Reshaping a nanobody against a bacterial PIN domain

An isoleucine in a target helix lay at the center of this site, touched by all three binding loops of the starting nanobody. Hydrophobic neighbors and a rim of charged residues surrounded it. The target was a bacterial PIN domain-containing protein.

Target sequence: MSCFLDTHITIWLYEKRLDLLSEKAKQYIEKNDLFISPVVKLEIEYLFEIKKIKDNSETICNFLEKTIDLKIEKSSFPEIIKISLNEKWTRDPFDRIIVAHSKLKDYTLISKDKKINKNYFRTLY

Starting nanobody: QVQLVESGGGLVQAEGSLRLSCLVSGDLYRIGNMGWYRQAPGKQREFVARIRSGGGIEYADSVRGRFTISKDNSKKTLYLQMGSLQPEDTAVYYCRLEGLDDYWGQGTQVTVSS

Predicted structure:
Amino acid sequence: MSCFLDTHITIWLYEKRLDLLSEKAKQYIEKNDLFISPVVKLEIEYLFEIKKIKDNSETICNFLEKTIDLKIEKSSFPEIIKISLNEKWTRDPFDRIIVAHSKLKDYTLISKDKKINKNYFRTLY
Amino acid sequence: QVQLVESGGGLVQAEGSLRLSCLVSGDLYRIGNMGWYRQAPGKQREFVARIRSGGGIEYADSVRGRFTISKDNSKKTLYLQMGSLQPEDTAVYYCRLEGLDDYWGQGTQVTVSS
Repeated sequence: MSCFLDTHITIWLYEKRLDLLSEKAKQYIEKNDLFISPVVKLEIEYLFEIKKIKDNSETICNFLEKTIDLKIEKSSFPEIIKISLNEKWTRDPFDRIIVAHSKLKDYTLISKDKKINKNYFRTLY
Repeated sequence: QVQLVESGGGLVQAEGSLRLSCLVSGDLYRIGNMGWYRQAPGKQREFVARIRSGGGIEYADSVRGRFTISKDNSKKTLYLQMGSLQPEDTAVYYCRLEGLDDYWGQGTQVTVSS
């Protein structure tokens, strides 16, 4: 089976902050193929540019691909956007697209974000 | 904490076979590349075989065709099936997990006699 990671989960895996993940989330990550939406890579680069994190998106994504086989999911962007127009519970376009992409694939999304958990029932943390 | 415990080593005659096991305990054991390395007396530790996290398998040229790496996720165990063993295969064999962190087992001795 497959799952998506949100931006924070992806960064925490890179930083080895497994203490921030529940036991259930760790078990789910262990059992499933791991994906991120391309917009997660964009959000990582944005966080790097504003100096919230120390490494850029290429460094983080390449490391996680090599070590844990993290993949960028390649569904049609227009289809993802079409679904994202319905995610009106947030003004954060990254969250709208991440949840829409997860809904398109019917994948579990691993996220600690409370708004995401409230608005996508396949969210796990 | 991930812990790796090797077993299955021993003394075997040339052309014989052995199966090594590496029992993995701890969180996230399936995240990472799992492999076998070996160190003969007086030599540097060398790569033997690896299963990448995505399932790809690699072998050192010296063992290709004679050794088979596999894993059983339900038993949390990595295996190395060693066939057509020769005296130059004599070494301590180590299990390694290359994931978010790097973990090594304690090693198991394999001795191949003529």

All structures and effects described here came from computer prediction, and none was measured. Residues are numbered sequentially along each chain, without an antibody numbering scheme. Each mutant was built on and compared with the baseline, the best design up to that point.

1. Asp101 to Asn changed a CDR3 residue that had packed against target Lys16 and formed a salt bridge with it. This substitution seemed unfavorable to predicted binding and was dropped. The mutant could not be placed reliably on the target, but an amide cannot form a salt bridge, and this design may have depended on one.

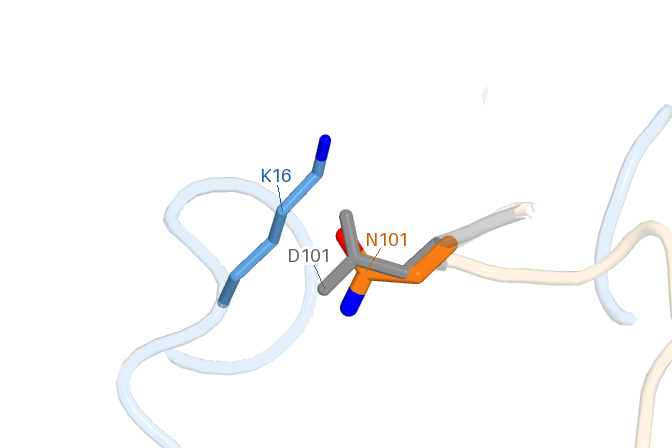
Asp101 to Asn beside target Lys16, with the old side chain gray, the new one orange and target residues blue. Dashes in these pictures mark polar contacts in a single prediction; the text goes by what most predictions agree on, which may be fewer bonds.

2. Gly32 to Glu and Asn33 to His came together in CDR1. Gly32 had grazed target Thr67 and Ile68, while Asn33 had hydrogen-bonded to the backbone of target Lys66. Predicted affinity turned out much lower, and the baseline stood. No trustworthy arrangement emerged. Glutamate may have crowded the helix, or histidine may have missed the hydrogen bond.

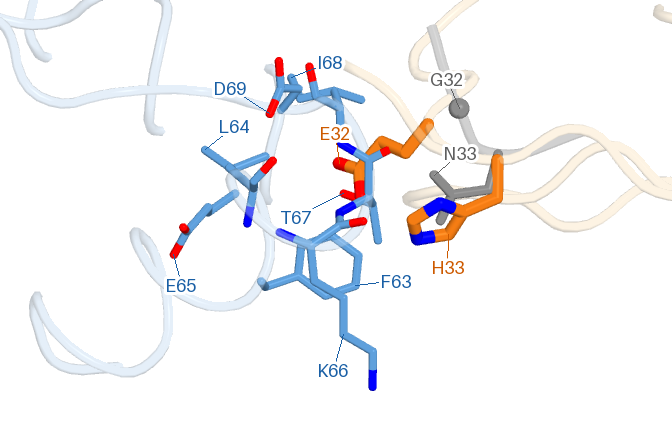
Gly32 to Glu and Asn33 to His, laid onto the earlier design's pose, near target Phe63 through Asp69.

3. Gly54 to Ser added a small side chain where CDR2 had only brushed target Asp69. In the model, this appeared to impair binding, so glycine stayed. The new contacts were uncertain. Glycine allows backbone angles that other residues resist, and the loop may have needed that freedom.

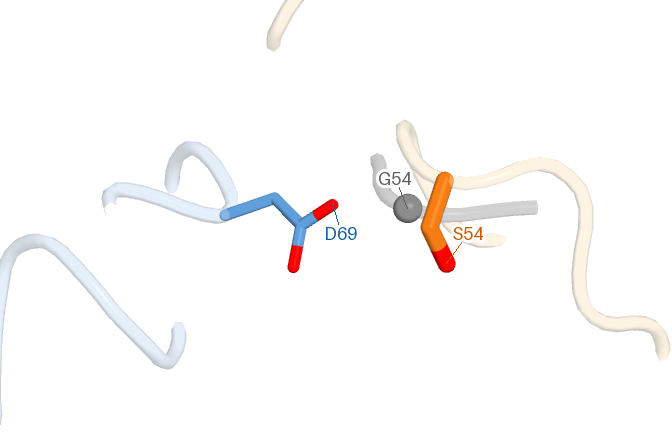
Gly54 to Ser beside target Asp69.

4. Leu28 to Asn was paired with Ser53 to Thr. Leu28 had rested on target Leu18 and Lys26, and Ser53 had packed against target Ile68 and hydrogen-bonded to its backbone. In this mutant, the predicted interaction was weakened, and neither substitution was kept. Without a dependable structure, lost hydrophobic contact and crowding by threonine's methyl group were both possible causes.

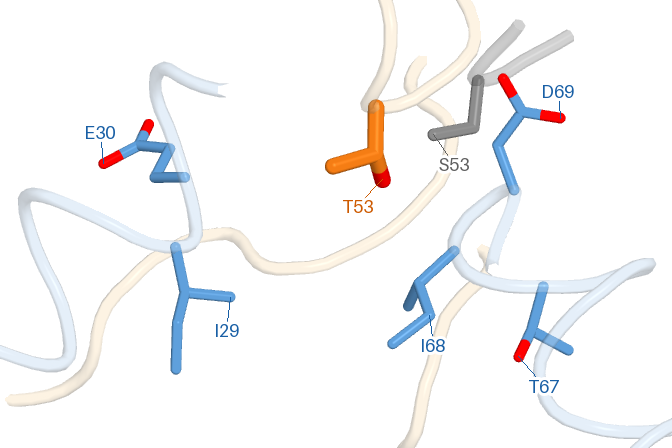
Ser53 to Thr near target Ile29, Glu30, Thr67, Ile68 and Asp69.

5. Leu28 to Asp and Ser53 to Arg put charges at the same positions, which had touched target Leu18 and Lys26, and target Ile68, respectively. Compared with the baseline, the mutant showed a loss of predicted affinity and was set aside. Its placement was unresolved, though both charges may have been poorly suited to largely hydrophobic partners.

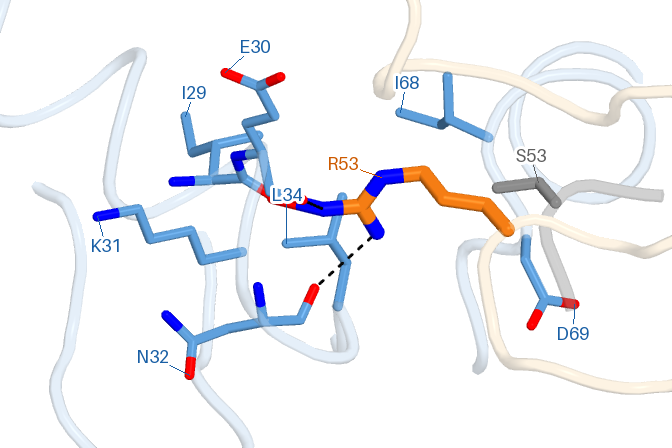
Ser53 to Arg near target Ile29, Glu30, Asn32, Leu34, Ile68 and Asp69.

6. Leu28 to Asn was next combined with Gly54 to Lys, replacing the contact with target Leu18 and Lys26 and the glycine near target Asp69. The modeled complex was likely looser, and the baseline was retained. No clear binding geometry was found. Any attraction between lysine and Asp69 apparently did not offset the cost of replacing the leucine, the glycine or both.

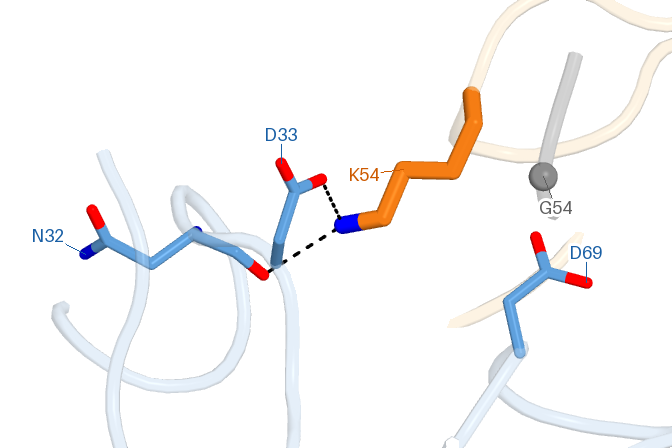
Gly54 to Lys near target Asn32, Asp33 and Asp69.

7. Leu100 to Ile altered a CDR3 residue that had packed against target Leu13 and Ile68, its backbone hydrogen-bonding to target Lys16. Placed in this baseline, isoleucine seemed unfavorable to predicted binding and was not kept. The contacts could not be established. Isoleucine branches closer to the backbone, which may have fitted poorly with the loops as they then stood.

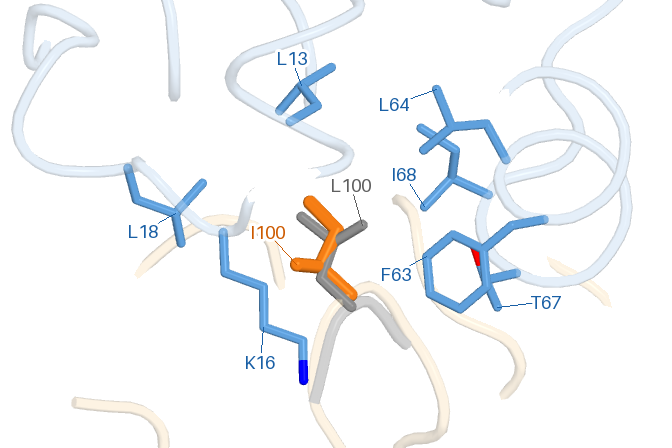
Leu100 to Ile among target Leu13, Lys16, Leu18, Phe63 and Ile68.

8. Tyr29 to Leu and Arg30 to Phe replaced two CDR1 residues that had both leaned on target Glu30 and hydrogen-bonded to it through their backbones. Arg30 had also bonded to that residue's backbone. Predicted affinity turned out much higher, and this mutant became the baseline. Leu29 now packed against target Leu18, Lys26 and Glu30, while binder Leu28 lost its contacts with the first two. Phe30 kept a backbone hydrogen bond to Glu30, which gained a salt bridge with binder framework residue Lys76. The loop seemed to have settled into a better fit, though neither substitution could be credited alone.

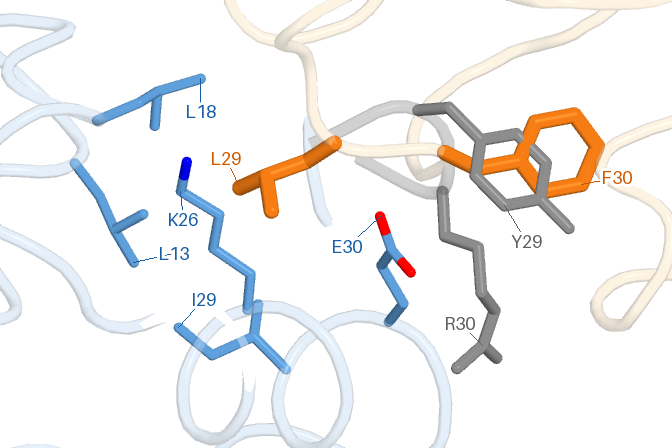
Tyr29 to Leu and Arg30 to Phe, with the old binder laid onto the new pose, near target Leu13, Leu18, Lys26, Ile29 and Glu30.

9. Ile31 to Lys changed a CDR1 residue that, in the new baseline, had packed only against target Ile68. The substitution appeared to enhance modeled binding and was carried forward. Lys31 lay along target Ile29, Leu34 and Ile68 and hydrogen-bonded to the backbones of target Ile29, Glu30 and Asn32. Binder Leu29 also gained contact with target Ile29. Lysine probably suited both needs here: its carbon chain covered hydrophobic surface, while its amino group reached carbonyl oxygens at the end of a helix.

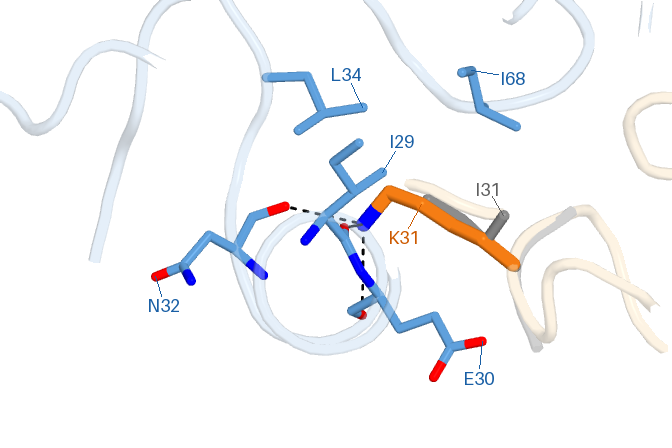
Ile31 to Lys among target Ile29, Glu30, Asn32, Leu34 and Ile68.

10. Leu29 to Lys came with Leu100 to Phe. Leu29 had touched target Leu18, Lys26, Ile29 and Glu30, and Leu100 had touched target Leu13 and Ile68. The predicted interaction was greatly weakened, so both leucines stayed. The model gave no credible complex. A charge beside target Lys26, an oversized ring in the hydrophobic patch, or both could have been responsible.

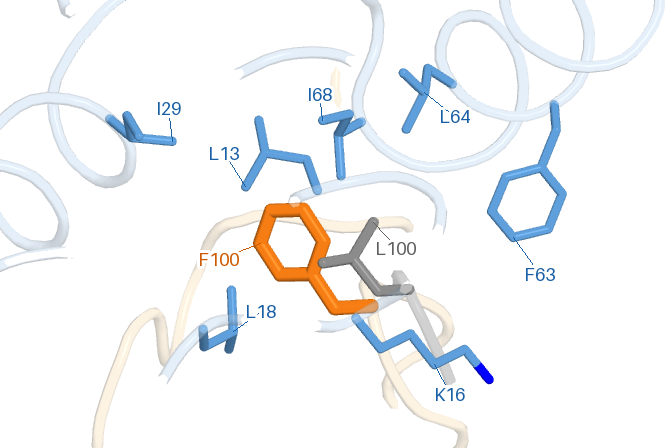
Leu100 to Phe among target Leu13, Lys16, Leu18, Ile29, Phe63 and Ile68.

11. Gly99 to Lys placed a long side chain where CDR3 had skimmed target Phe63 and Thr67. Relative to the baseline, the mutant showed a large loss of predicted affinity and was discarded. Its position on the target was uncertain. The glycine's light contact probably reflected a lack of room, or a backbone shape that larger residues could not adopt.

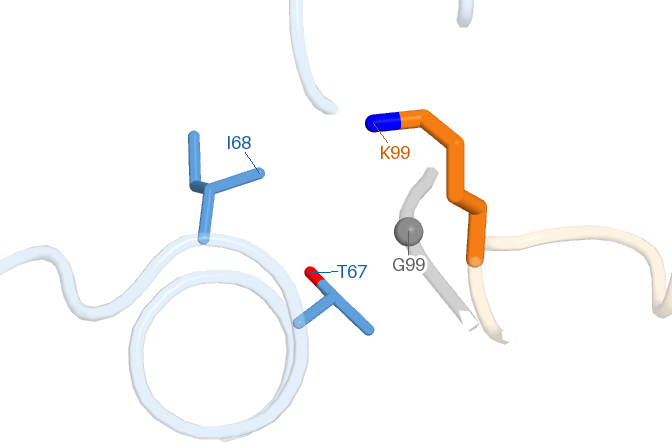
Gly99 to Lys near target Thr67 and Ile68.

12. Ser53 to Asp changed a residue that had rested against target Ile68. The modeled complex was likely looser, and serine was retained. Asp53 still touched Ile68 but also pressed against target Asp69, bringing two negative charges together. Binder Lys31 and Asn33 lost their hydrogen bonds to the backbones of target Glu30 and Lys66, respectively. Repulsion may have nudged the binder out of position.

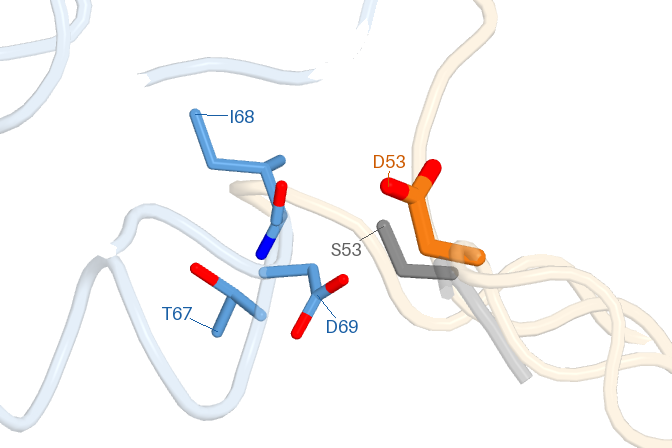
Ser53 to Asp near target Thr67, Ile68 and Asp69.

13. Leu100 to Ile and Asp101 to Asn were now applied together. Leu100 had packed against target Leu13 and Ile68, and Asp101 had touched target Lys16 and formed a salt bridge with it. The pair seemed favorable to predicted binding and entered the baseline. Ile100 kept both contacts and added target Leu18 and Phe63, while Asn101 stayed against Lys16 without the salt bridge. Broader hydrophobic packing may have outweighed the lost charge pair. Each substitution alone had lowered predicted affinity in the starting design, so the gain probably depended on their pairing, the remodeled CDR1, or both.

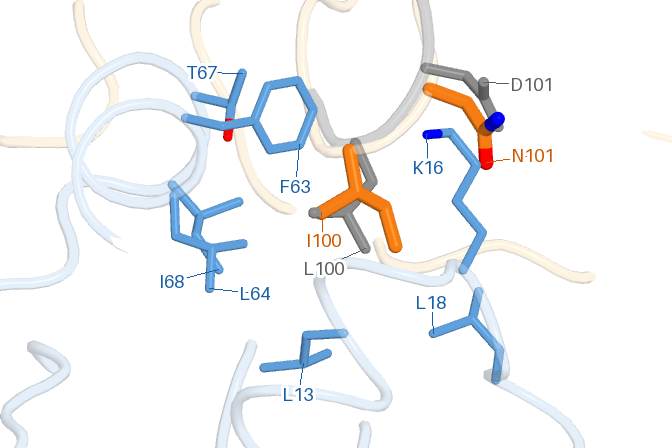
Leu100 to Ile and Asp101 to Asn among target Leu13, Lys16, Leu18, Phe63 and Ile68.

14. Phe30 to Tyr was combined with Gly54 to Glu. Phe30 had packed against target Glu30 and bonded to it through its backbone, while Gly54 had scarcely reached target Asp69. Predicted affinity turned out lower, and the baseline stood. Tyr30 preserved both interactions, but Glu54 sat against the like charge of Asp69, and binder Ser53 lost a hydrogen bond to the backbone of target Ile68. This cast suspicion on replacing the glycine, without clearing the tyrosine.

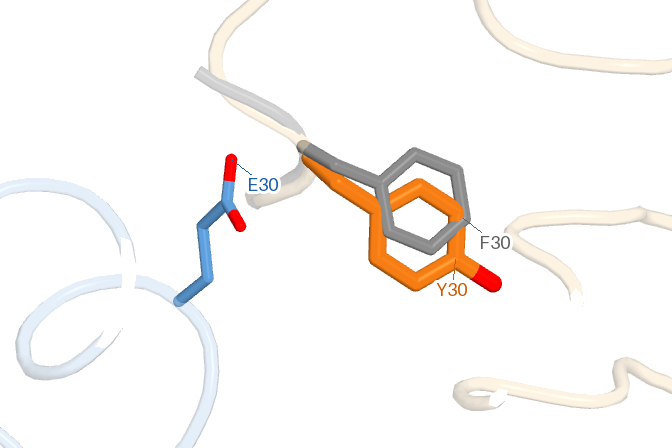
Phe30 to Tyr beside target Glu30.

15. Lys31 to Glu accompanied Ser53 to Tyr. Lys31 had bonded to the backbones of target Ile29 and Asn32 and packed against target Ile29, Leu34 and Ile68. Ser53 had touched Ile68 and bonded to its backbone. Modeled binding appeared severely impaired, and both substitutions were rejected. No reliable structure resulted. Glutamate normally cannot donate hydrogen bonds to carbonyls, and tyrosine may have been too bulky.

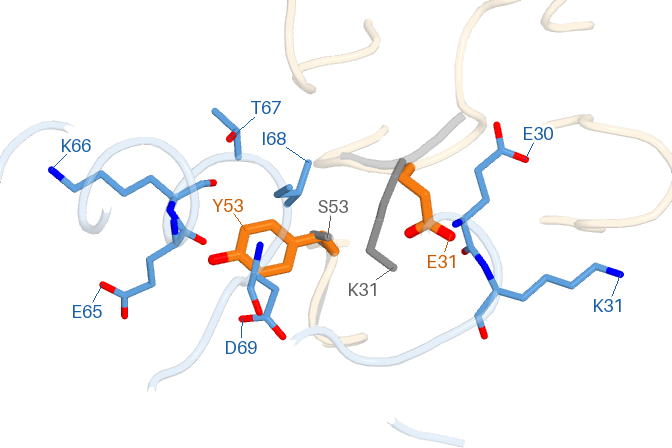
Lys31 to Glu and Ser53 to Tyr, laid onto the earlier design's pose, near target Glu30 and Glu65 through Asp69.

16. Phe30 to Tyr was paired with Gly99 to Leu, changing the ring against target Glu30 and the glycine that had grazed target Phe63 and Thr67. The predicted interaction was greatly weakened, and the baseline was kept. The mutant's contacts were unresolved. Since lysine alone at position 99 had also been very costly, losing the glycine was the likelier cause.

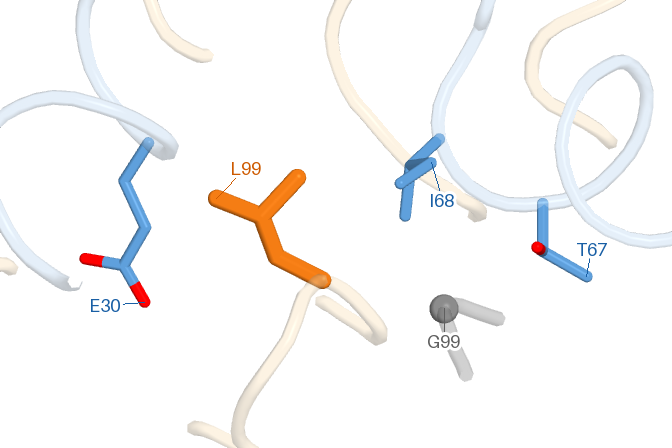
Gly99 to Leu near target Glu30, Thr67 and Ile68.

The best design overall was mutant 13, carrying Tyr29 to Leu, Arg30 to Phe, Ile31 to Lys, Leu100 to Ile and Asp101 to Asn. Its interface was modeled with confidence, and its predicted binding was far better than that of the starting nanobody.

Final nanobody: QVQLVESGGGLVQAEGSLRLSCLVSGDLLFKGNMGWYRQAPGKQREFVARIRSGGGIEYADSVRGRFTISKDNSKKTLYLQMGSLQPEDTAVYYCRLEGINDYWGQGTQVTVSS

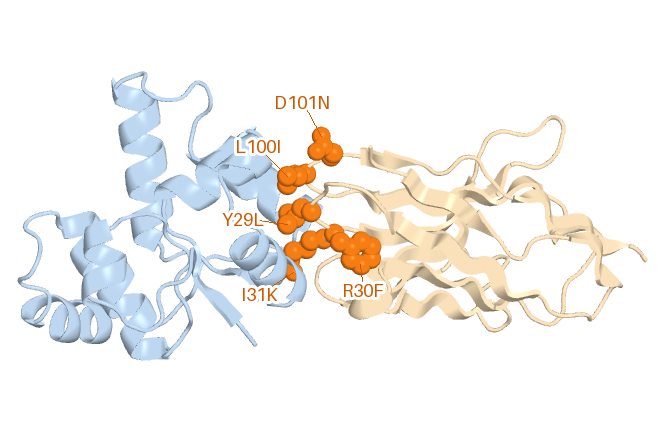
The whole final complex, with the target pale blue, the binder pale orange and side chains that differ from the start as orange spheres.

The predictions favored a binder that covered the target's hydrophobic patch with medium-sized aliphatic side chains: Leu29 on target Leu18 and Ile29, and Ile100 on target Leu13, Leu18, Phe63 and Ile68. Position 31 was best served by lysine, combining a nonpolar stem with a donor for the target backbone. Binder Phe30 lay on target Glu30, and the small polar binder residues Asn33 and Ser53 bonded to the backbones of target Lys66 and Ile68. At the rim, binder Asp27 paired with target Lys26 despite nearby target Glu23, while neutral Asn101 sufficed against target Lys16 in the final design.

The predictions argued against acidic residues facing target Asp69 and against replacing binder Gly54 or Gly99. More tentatively, because these substitutions came only in pairs, they disfavored enlarging binder Gly32, placing bulky residues at binder positions 53 or 100, putting a charge at 29, and reversing the charge at 31.